The starting design was a 77-residue helical minibinder, modelled with its second and third helices lying against a non-heme chloroperoxidase from Flavobacteriaceae. Every structure and outcome described here reflects a computed view of the interface, and none was measured in a laboratory.

The target, possibly a single domain of the enzyme: MIILAVPPDDLFKGMENGIKNDRAGFLKGFGSGFVNYEENKERISQAQLDYNFQIALDASPKGTLDCINAFGRTDLRDALKKIDVPTLFIHGDTDNIVPIEPSSKQGHSIVKDSKLEIIKDAPHGLYVTHKDEVNKILLDFIK

The starting binder: GLTFEEAKKAFKDFRKEYIDDDDESPEQQELKNAFEIFEIAFEQIEKIPDKEKRDAAAEVVFADFMMEMFFNMLSSS

Computed backbone of the complex, before any changes:
Amino acid sequence: MIILAVPPDDLFKGMENGIKNDRAGFLKGFGSGFVNYEENKERISQAQLDYNFQIALDASPKGTLDCINAFGRTDLRDALKKIDVPTLFIHGDTDNIVPIEPSSKQGHSIVKDSKLEIIKDAPHGLYVTHKDEVNKILLDFIK
Amino acid sequence: GLTFEEAKKAFKDFRKEYIDDDDESPEQQELKNAFEIFEIAFEQIEKIPDKEKRDAAAEVVFADFMMEMFFNMLSSS
């Protein structure tokens, strides 16, 4: 079983508060952080980042908060405790969207037969930026 | 709770809606990379014989998947 992130309980609370306090500022920061824009300016122009930001702003503020409430408040620790099959957690050490401690490290501590693979310098979108490393780890795990 | 069958069906419905197999754009390739990882996860979960354990694994993987889809919407590629 392969897990890219376990949604931590506090993550969606922080996102909810960010949207309520300054929706435009939060969405701009989120888009930049998702791709580590400062490290990937050759791949993503400022114009493209600004365009994506405007699309995100057009989404309903209430609808966005309702989505967070619908799926982001589930405590998954009880489900994780039931898993006894070989499990792989993959996480980037520069993931500033989903902190590794309450996500992959917590999940790894709960699931007895699990491996935690940490990819150096990888953002949350590691399957985009570090595809070859991710694919090698996946193939070695399922072999 | 969510069953494996419900999670797999929802995942396949999301794939049909968002993946265009003929589209070779970078945005589609990023989506295809993410969906491929979750396809492998669901295939391995399907092999778990115990229903309660299979459903629990599906609940975790589907929550992970839904979070990634939500983040994709927020980052708007």

Helix 3 made most of the interface. Near its beginning, binder Glu52 and Lys53 formed salt bridges with target Lys82 and Asp84. Midway along, binder Asp64 and Glu68 supplied hydrogen bonds, and toward its end binder Phe70, Phe71 and Leu74 met a nonpolar surface that included target Met15, Phe30 and Phe34. Helix 2 ran from target Val128, Lys131 and Tyr127 toward the target's N-terminal strand.

## Candidate 1: Ala57→Ile

The binder was modified through Ala57→Ile, and its predicted affinity fell sharply. On helix 3, the alanine had rested against target Ile83. Isoleucine kept that contact and reached target Met1, but binder Val60 lost its own contact with Ile83. The branched side chain may have been too bulky for a place where the helix lay close to the target. The starting design remained the incumbent, the best design so far.

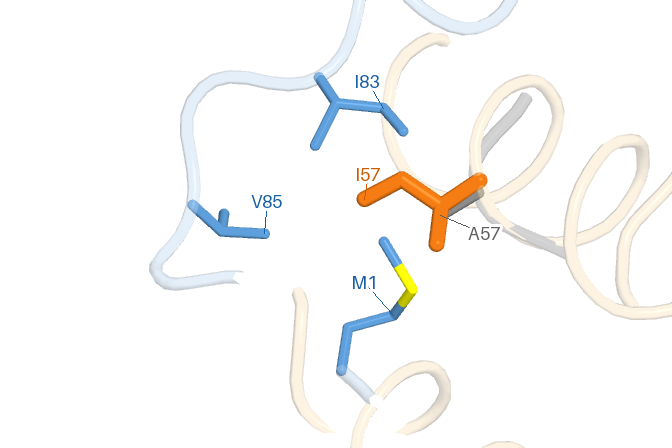
Ala57→Ile, with the old side chain in gray, the new one in orange, and target Met1, Ile83 and Val85 in blue. Here and below, any dashes link polar atoms that lie close in one sampled model; only those that persist from model to model count as bonds in the text.

## Candidate 2: Ile40→His, Glu68→Val, Ser75→Tyr

The bottom line on Ile40→His, Glu68→Val and Ser75→Tyr was poorer predicted binding. On helix 2, position 40 exchanged target Ile2 for Ile142. On helix 3, Val68 lay against target Leu4 and Tyr127 but could not reproduce the glutamate's hydrogen bonds to His124 and Tyr127. Binder Tyr75 added contact with target Val35 and hydrogen bonding to Asn52. The losses may have outweighed these gains, although no single substitution could be blamed.

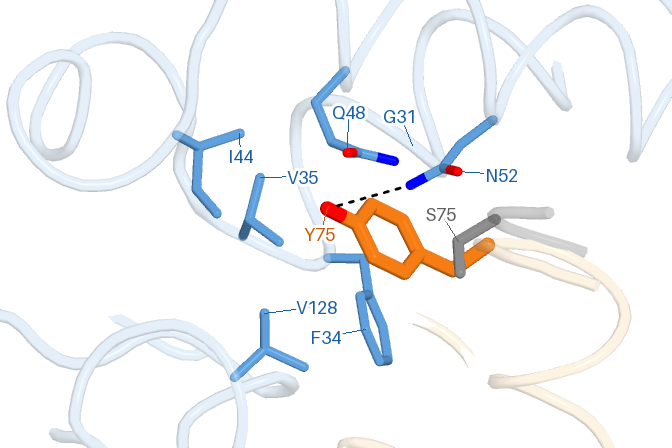
Ser75→Tyr, shown with target residues including Phe34, Val35 and Asn52.

## Candidate 3: Lys53→Asp

Weaker binding was computed for Lys53→Asp. The lysine, early in helix 3, had formed a salt bridge with target Asp84. Aspartate removed that pairing and brought like charges close together, so the exchange of attraction for repulsion was the likely cause.

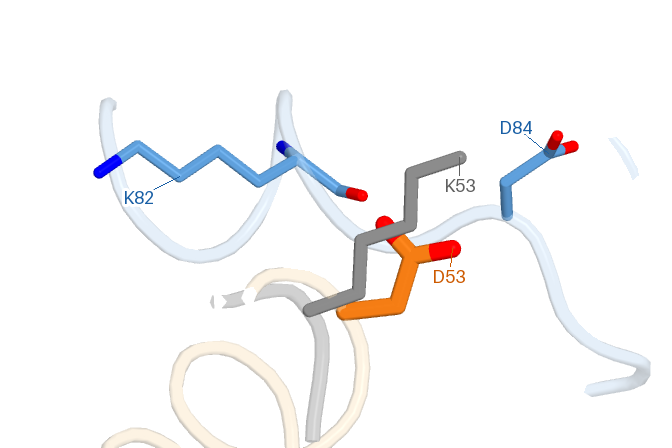
Lys53→Asp beside target Lys82 and Asp84.

## Candidate 4: Glu68→Arg

Owing to Glu68→Arg, the modelled interaction was undermined. The glutamate had hydrogen-bonded to target His124 and Tyr127. Arginine lay against both but directed its hydrogen bonds to the backbone of target Leu4 and His124, while nonpolar contacts with target Ile2, Ala5 and Ile83 lapsed elsewhere. The site appeared to suit a carboxylate better than a long, positively charged donor.

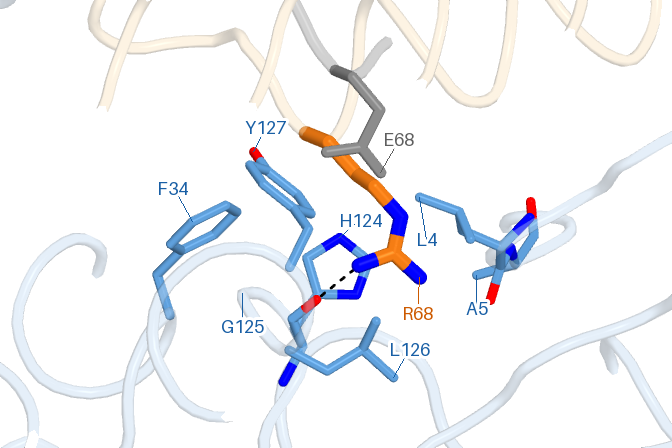
Glu68→Arg with target Leu4, His124, Tyr127 and their neighbours.

## Candidate 5: Glu27→Asp, Lys53→Ser, Leu74→Phe

Relative to the incumbent, Glu27→Asp, Lys53→Ser and Leu74→Phe together seemed to disfavor complex formation in the model. Binder position 27 lost a glancing contact with target Gln48. Binder Ser53 hydrogen-bonded to the backbone of target Lys82 but gave up the salt bridge to Asp84, and binder Phe74 extended the leucine's contacts to target Gly31 and Ala56. The missing salt bridge was a plausible cause, in keeping with candidate 3, but its effect was not isolated.

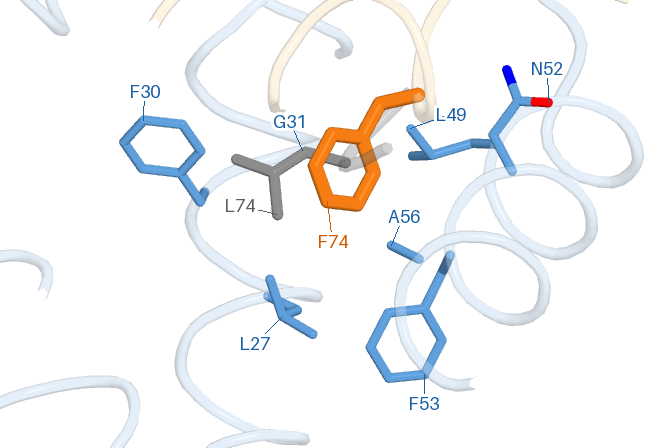
Leu74→Phe, with the old binder superimposed on the new pose, near target Leu27, Phe30, Gly31, Asn52 and Ala56.

## Candidate 6: Ala34→Pro

With the binder altered through Ala34→Pro, its predicted affinity held about steady. Both side chains, on helix 2, touched target Tyr127. Elsewhere, contacts with target Val128 and Lys131 and a hydrogen bond to Tyr127 disappeared, while contacts with target Ile2 and Pro7 appeared. Proline often distorts a helix, but any cost here may have been offset. The substitution was not kept.

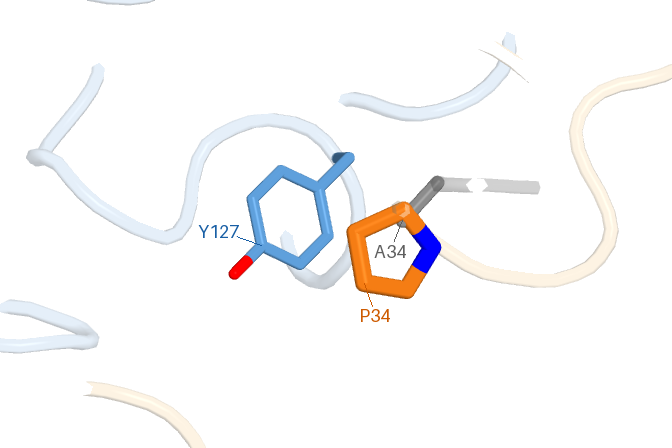
Ala34→Pro against target Tyr127.

## Candidate 7: Phe38→Leu

For Phe38→Leu, the prediction came down to poorer binding. The phenylalanine had reached from helix 2 to target Leu4, whereas leucine found no lasting partner. Binder Asn33, Ile37 and Ile40 also lost contacts, which suggested that the larger ring helped to seat this whole stretch of helix.

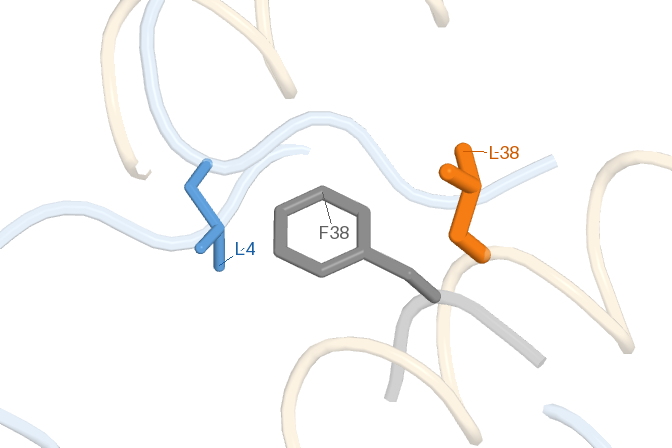
Phe38→Leu with target Leu4.

## Candidate 8: Ala34→Leu

Tighter binding was computed for Ala34→Leu. Like alanine, the leucine rested on target Tyr127. No new partner appeared, and binder Ile37 lost contact with target Leu138 while binder Glu68 lost its hydrogen bond to Tyr127. The gain may have come from covering the tyrosine ring more fully than alanine or proline could. This candidate became the incumbent.

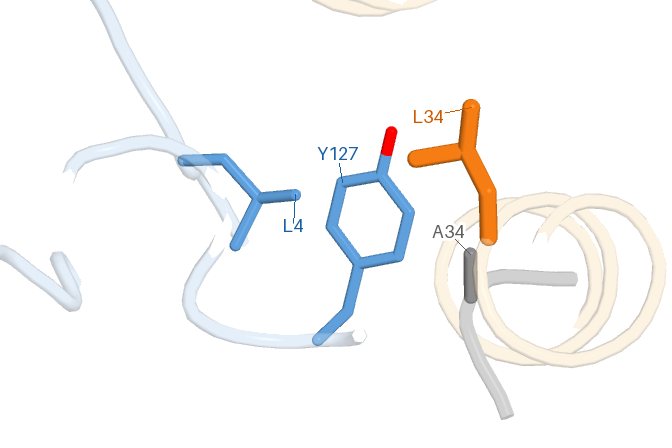
Ala34→Leu beside target Leu4 and Tyr127.

## Candidate 9: Asn33→Leu, Glu68→Ala, Leu74→Phe

As a result of Asn33→Leu, Glu68→Ala and Leu74→Phe, the predicted interaction was severely undermined. Binder Leu33 only grazed target Lys131, on which the asparagine had rested. Binder Ala68 lost the contact with target Leu4 and the hydrogen bond to His124, while binder Phe74 again reached target Ala56. Earlier results cast suspicion on the removal of Glu68, but the other substitutions could have contributed.

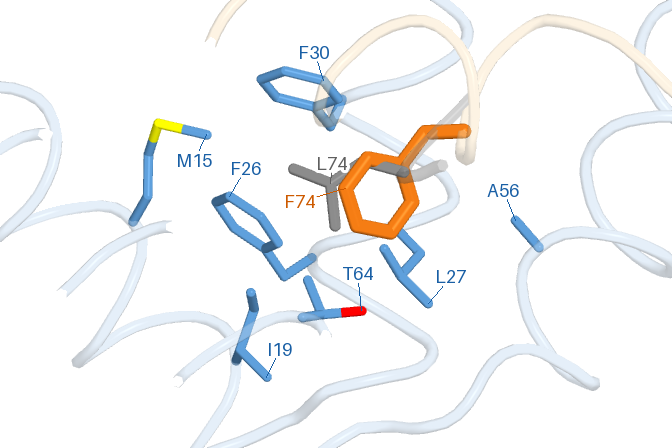
Leu74→Phe among target residues including Leu27, Phe30 and Ala56.

## Candidate 10: Glu27→Phe

Compared with the incumbent, Glu27→Phe seemed to leave modelled complex formation unaffected. The glutamate, on helix 2, had lain against target Tyr51, and the phenylalanine made no persistent contact. Neither side chain appeared to contribute much, and the incumbent stood.

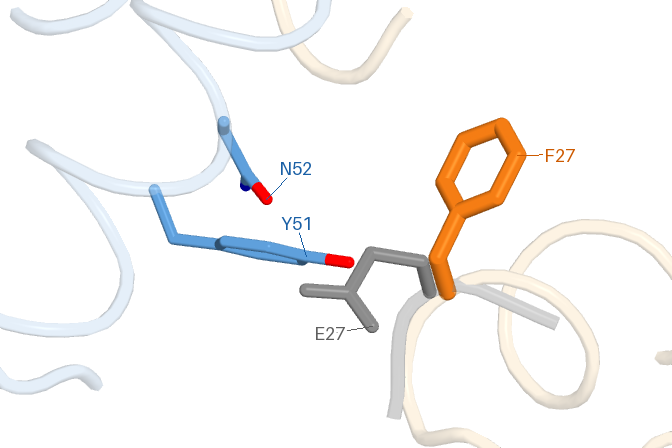
Glu27→Phe near target Tyr51 and Asn52.

## Candidate 11: Phe71→Ile

The binder was changed through Phe71→Ile, and its expected affinity stayed about level. At this helix 3 position, isoleucine retained contact with target Met15, Phe30, Phe34, Ile97 and His124 but no longer reached Phe12 or Val98. Binder Met67 picked up Val98, and binder Asn72 hydrogen-bonded to target Tyr127. The pocket apparently accepted a smaller nonpolar group, though with no advantage to carry forward.

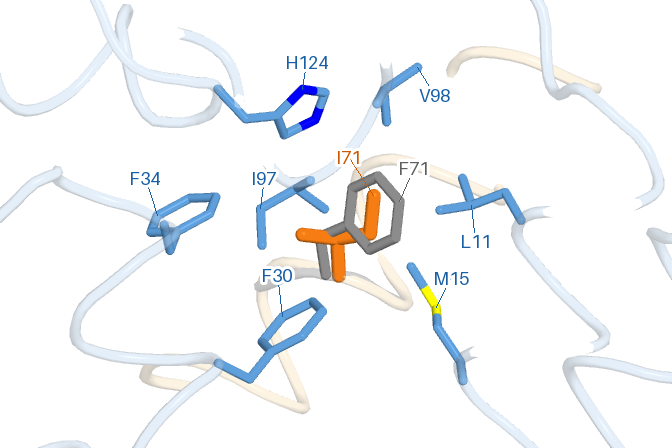
Binder Phe71→Ile among target residues including Met15, Phe30, Phe34, Ile97 and His124.

## Candidate 12: Asp64→Val

The net result of Asp64→Val was essentially unchanged predicted binding. The aspartate, in the middle of helix 3, had hydrogen-bonded to the backbone of target Leu4 and Ala5. Valine merely touched Ala5, and the salt bridge from binder Glu52 to target Lys82 also lapsed. The contacts did not explain this tolerance, although avoiding the cost of burying a charge may have compensated. The incumbent kept its aspartate.

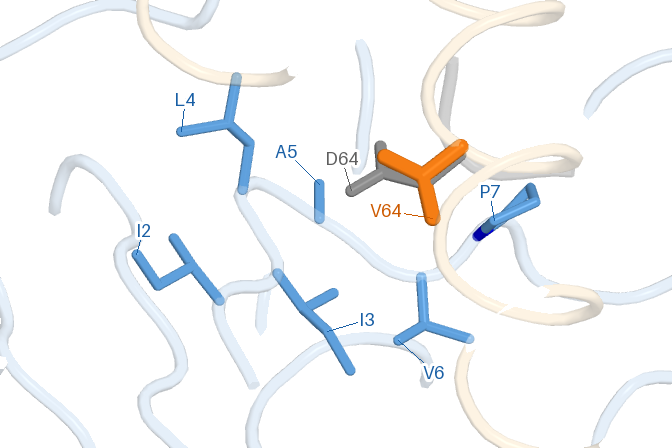
Asp64→Val alongside the target segment from Ile2 to Pro7.

## Candidate 13: Glu27→Asn, Asn33→Glu, Ser76→Asn

For Glu27→Asn, Asn33→Glu and Ser76→Asn, the computation gave tighter binding. Binder position 27 exchanged its contact with target Tyr51 for a hydrogen bond to Gln48. Binder Glu33 stayed against target Lys131, where a negative charge should be welcome, and also reached Tyr127. In the binder's tail, Asn76 touched target Asn52 as the serine had. A better polar match was a reasonable inference, but the credit could not be divided. All three substitutions joined Leu34 in the new incumbent.

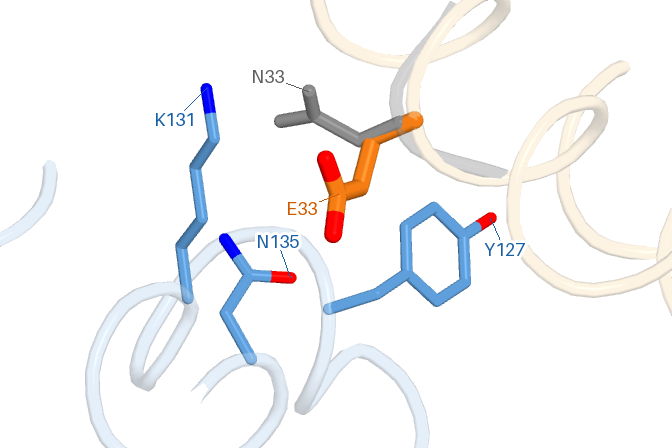
Asn33→Glu with target Tyr127, Lys131 and Asn135.

## Candidate 14: Leu34→Ser

Because of Leu34→Ser, the modelled interaction was weakened. Serine still touched target Tyr127, so the partner was the same. A small polar side chain presumably covered the aromatic ring less well, in agreement with the earlier gain from leucine, which was retained.

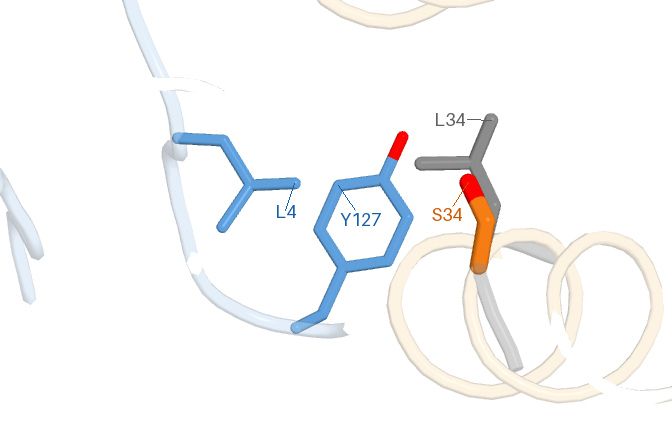
Leu34→Ser beside target Leu4 and Tyr127.

## Candidate 15: Ser75→Met

Against the incumbent, Ser75→Met appeared to make little difference to predicted complex formation. At the end of helix 3, methionine met target Phe30 and Phe34 just as serine had. Extra nonpolar bulk seemed to offer little here, and the serine stayed.

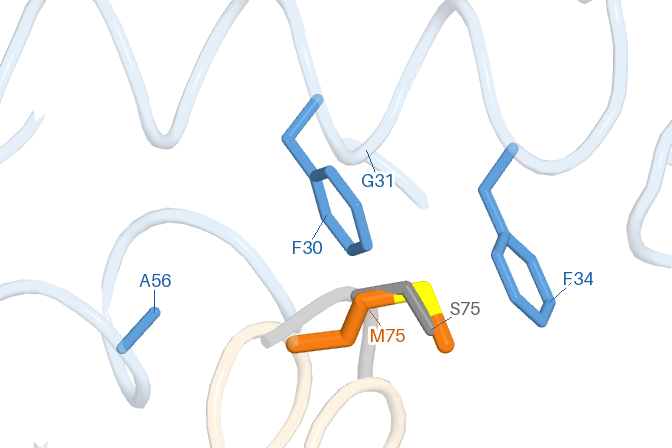
Ser75→Met with target Phe30, Gly31, Phe34 and Ala56.

## Candidate 16: Glu30→Asn

The binder was modified through Glu30→Asn, and its predicted affinity rose. On helix 2, asparagine preserved the contact with target Val128 and added a hydrogen bond to Lys131. Binder Asn27 and the backbone of binder Asn76 also gained hydrogen bonds to target Asn52, and Asn76 reached target Ile55. The shorter, neutral amide may have let this polar region settle more closely. The candidate became the incumbent.

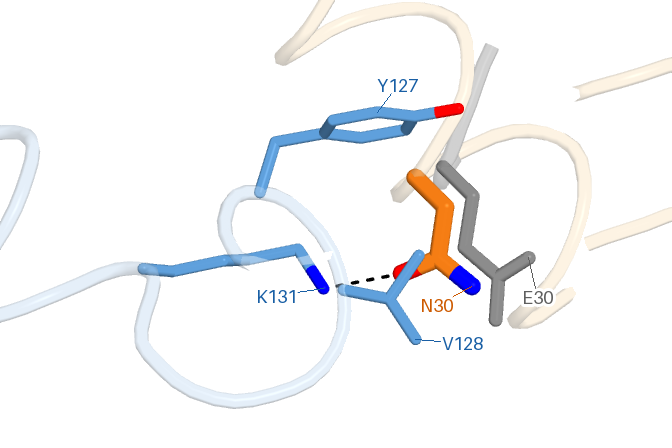
Glu30→Asn near target Tyr127, Val128 and Lys131.

## Candidate 17: Ala56→Asn

The bottom line on Ala56→Asn was improved predicted binding. The alanine, on helix 3, had rested on target Ala79 and Lys82, whereas asparagine only brushed Lys82 and Ile83. Binder Glu52 lost its salt bridge, and binder Ala57 parted from target Met1. In exchange, binder Ile40, Ala41 and Lys53 gained contacts with target Leu138, Ile2 and Val85, respectively. The asparagine's own contacts did not explain the improvement, which may have reflected a shift in how the helices sat. The substitution was kept.

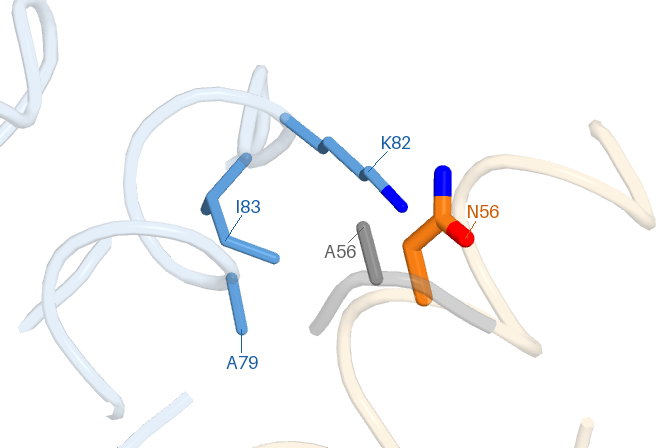
Ala56→Asn with target Ala79, Lys82 and Ile83.

## What the predictions favored

Candidate 17 was the best design overall, with far better predicted binding than the start. It carried Glu27→Asn, Glu30→Asn, Asn33→Glu, Ala34→Leu, Ala56→Asn and Ser76→Asn.

The final binder: GLTFEEAKKAFKDFRKEYIDDDDESPNQQNLKELFEIFEIAFEQIEKIPDKEKRDNAAEVVFADFMMEMFFNMLSNS

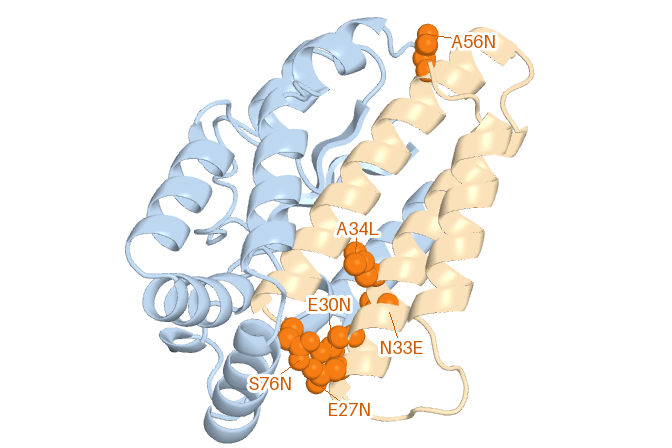
The whole final complex, with the target in pale blue, the binder in pale orange and the side chains that differ from the start as orange spheres.

The predictions favored a binder with a broad nonpolar face. On helix 3, Val60, Met67, Phe70, Phe71 and Leu74 made much of that contact, and isoleucine served about as well as phenylalanine at 71. On helix 2, sizeable nonpolar side chains were preferred at two sites: leucine at 34 against target Tyr127, and phenylalanine at 38 against target Leu4.

Among polar residues, the predictions favored lysine at binder position 53 opposite target Asp84, glutamate at 68 beside target His124, and asparagine at 30 near target Lys131. Binder Asn27, Glu33 and Asn76 helped as a group, and Asn56 helped for reasons that seemed indirect. Some polar contacts appeared dispensable, since valine could replace binder Asp64 and the best design lacked the Glu52 salt bridge.

The binder changes to avoid, on these predictions, were branched bulk at 57, a negative charge at 53, a small polar residue at 34 and a smaller side chain at 38. Every candidate that replaced Glu68 also fared worse, although only arginine was tested there alone.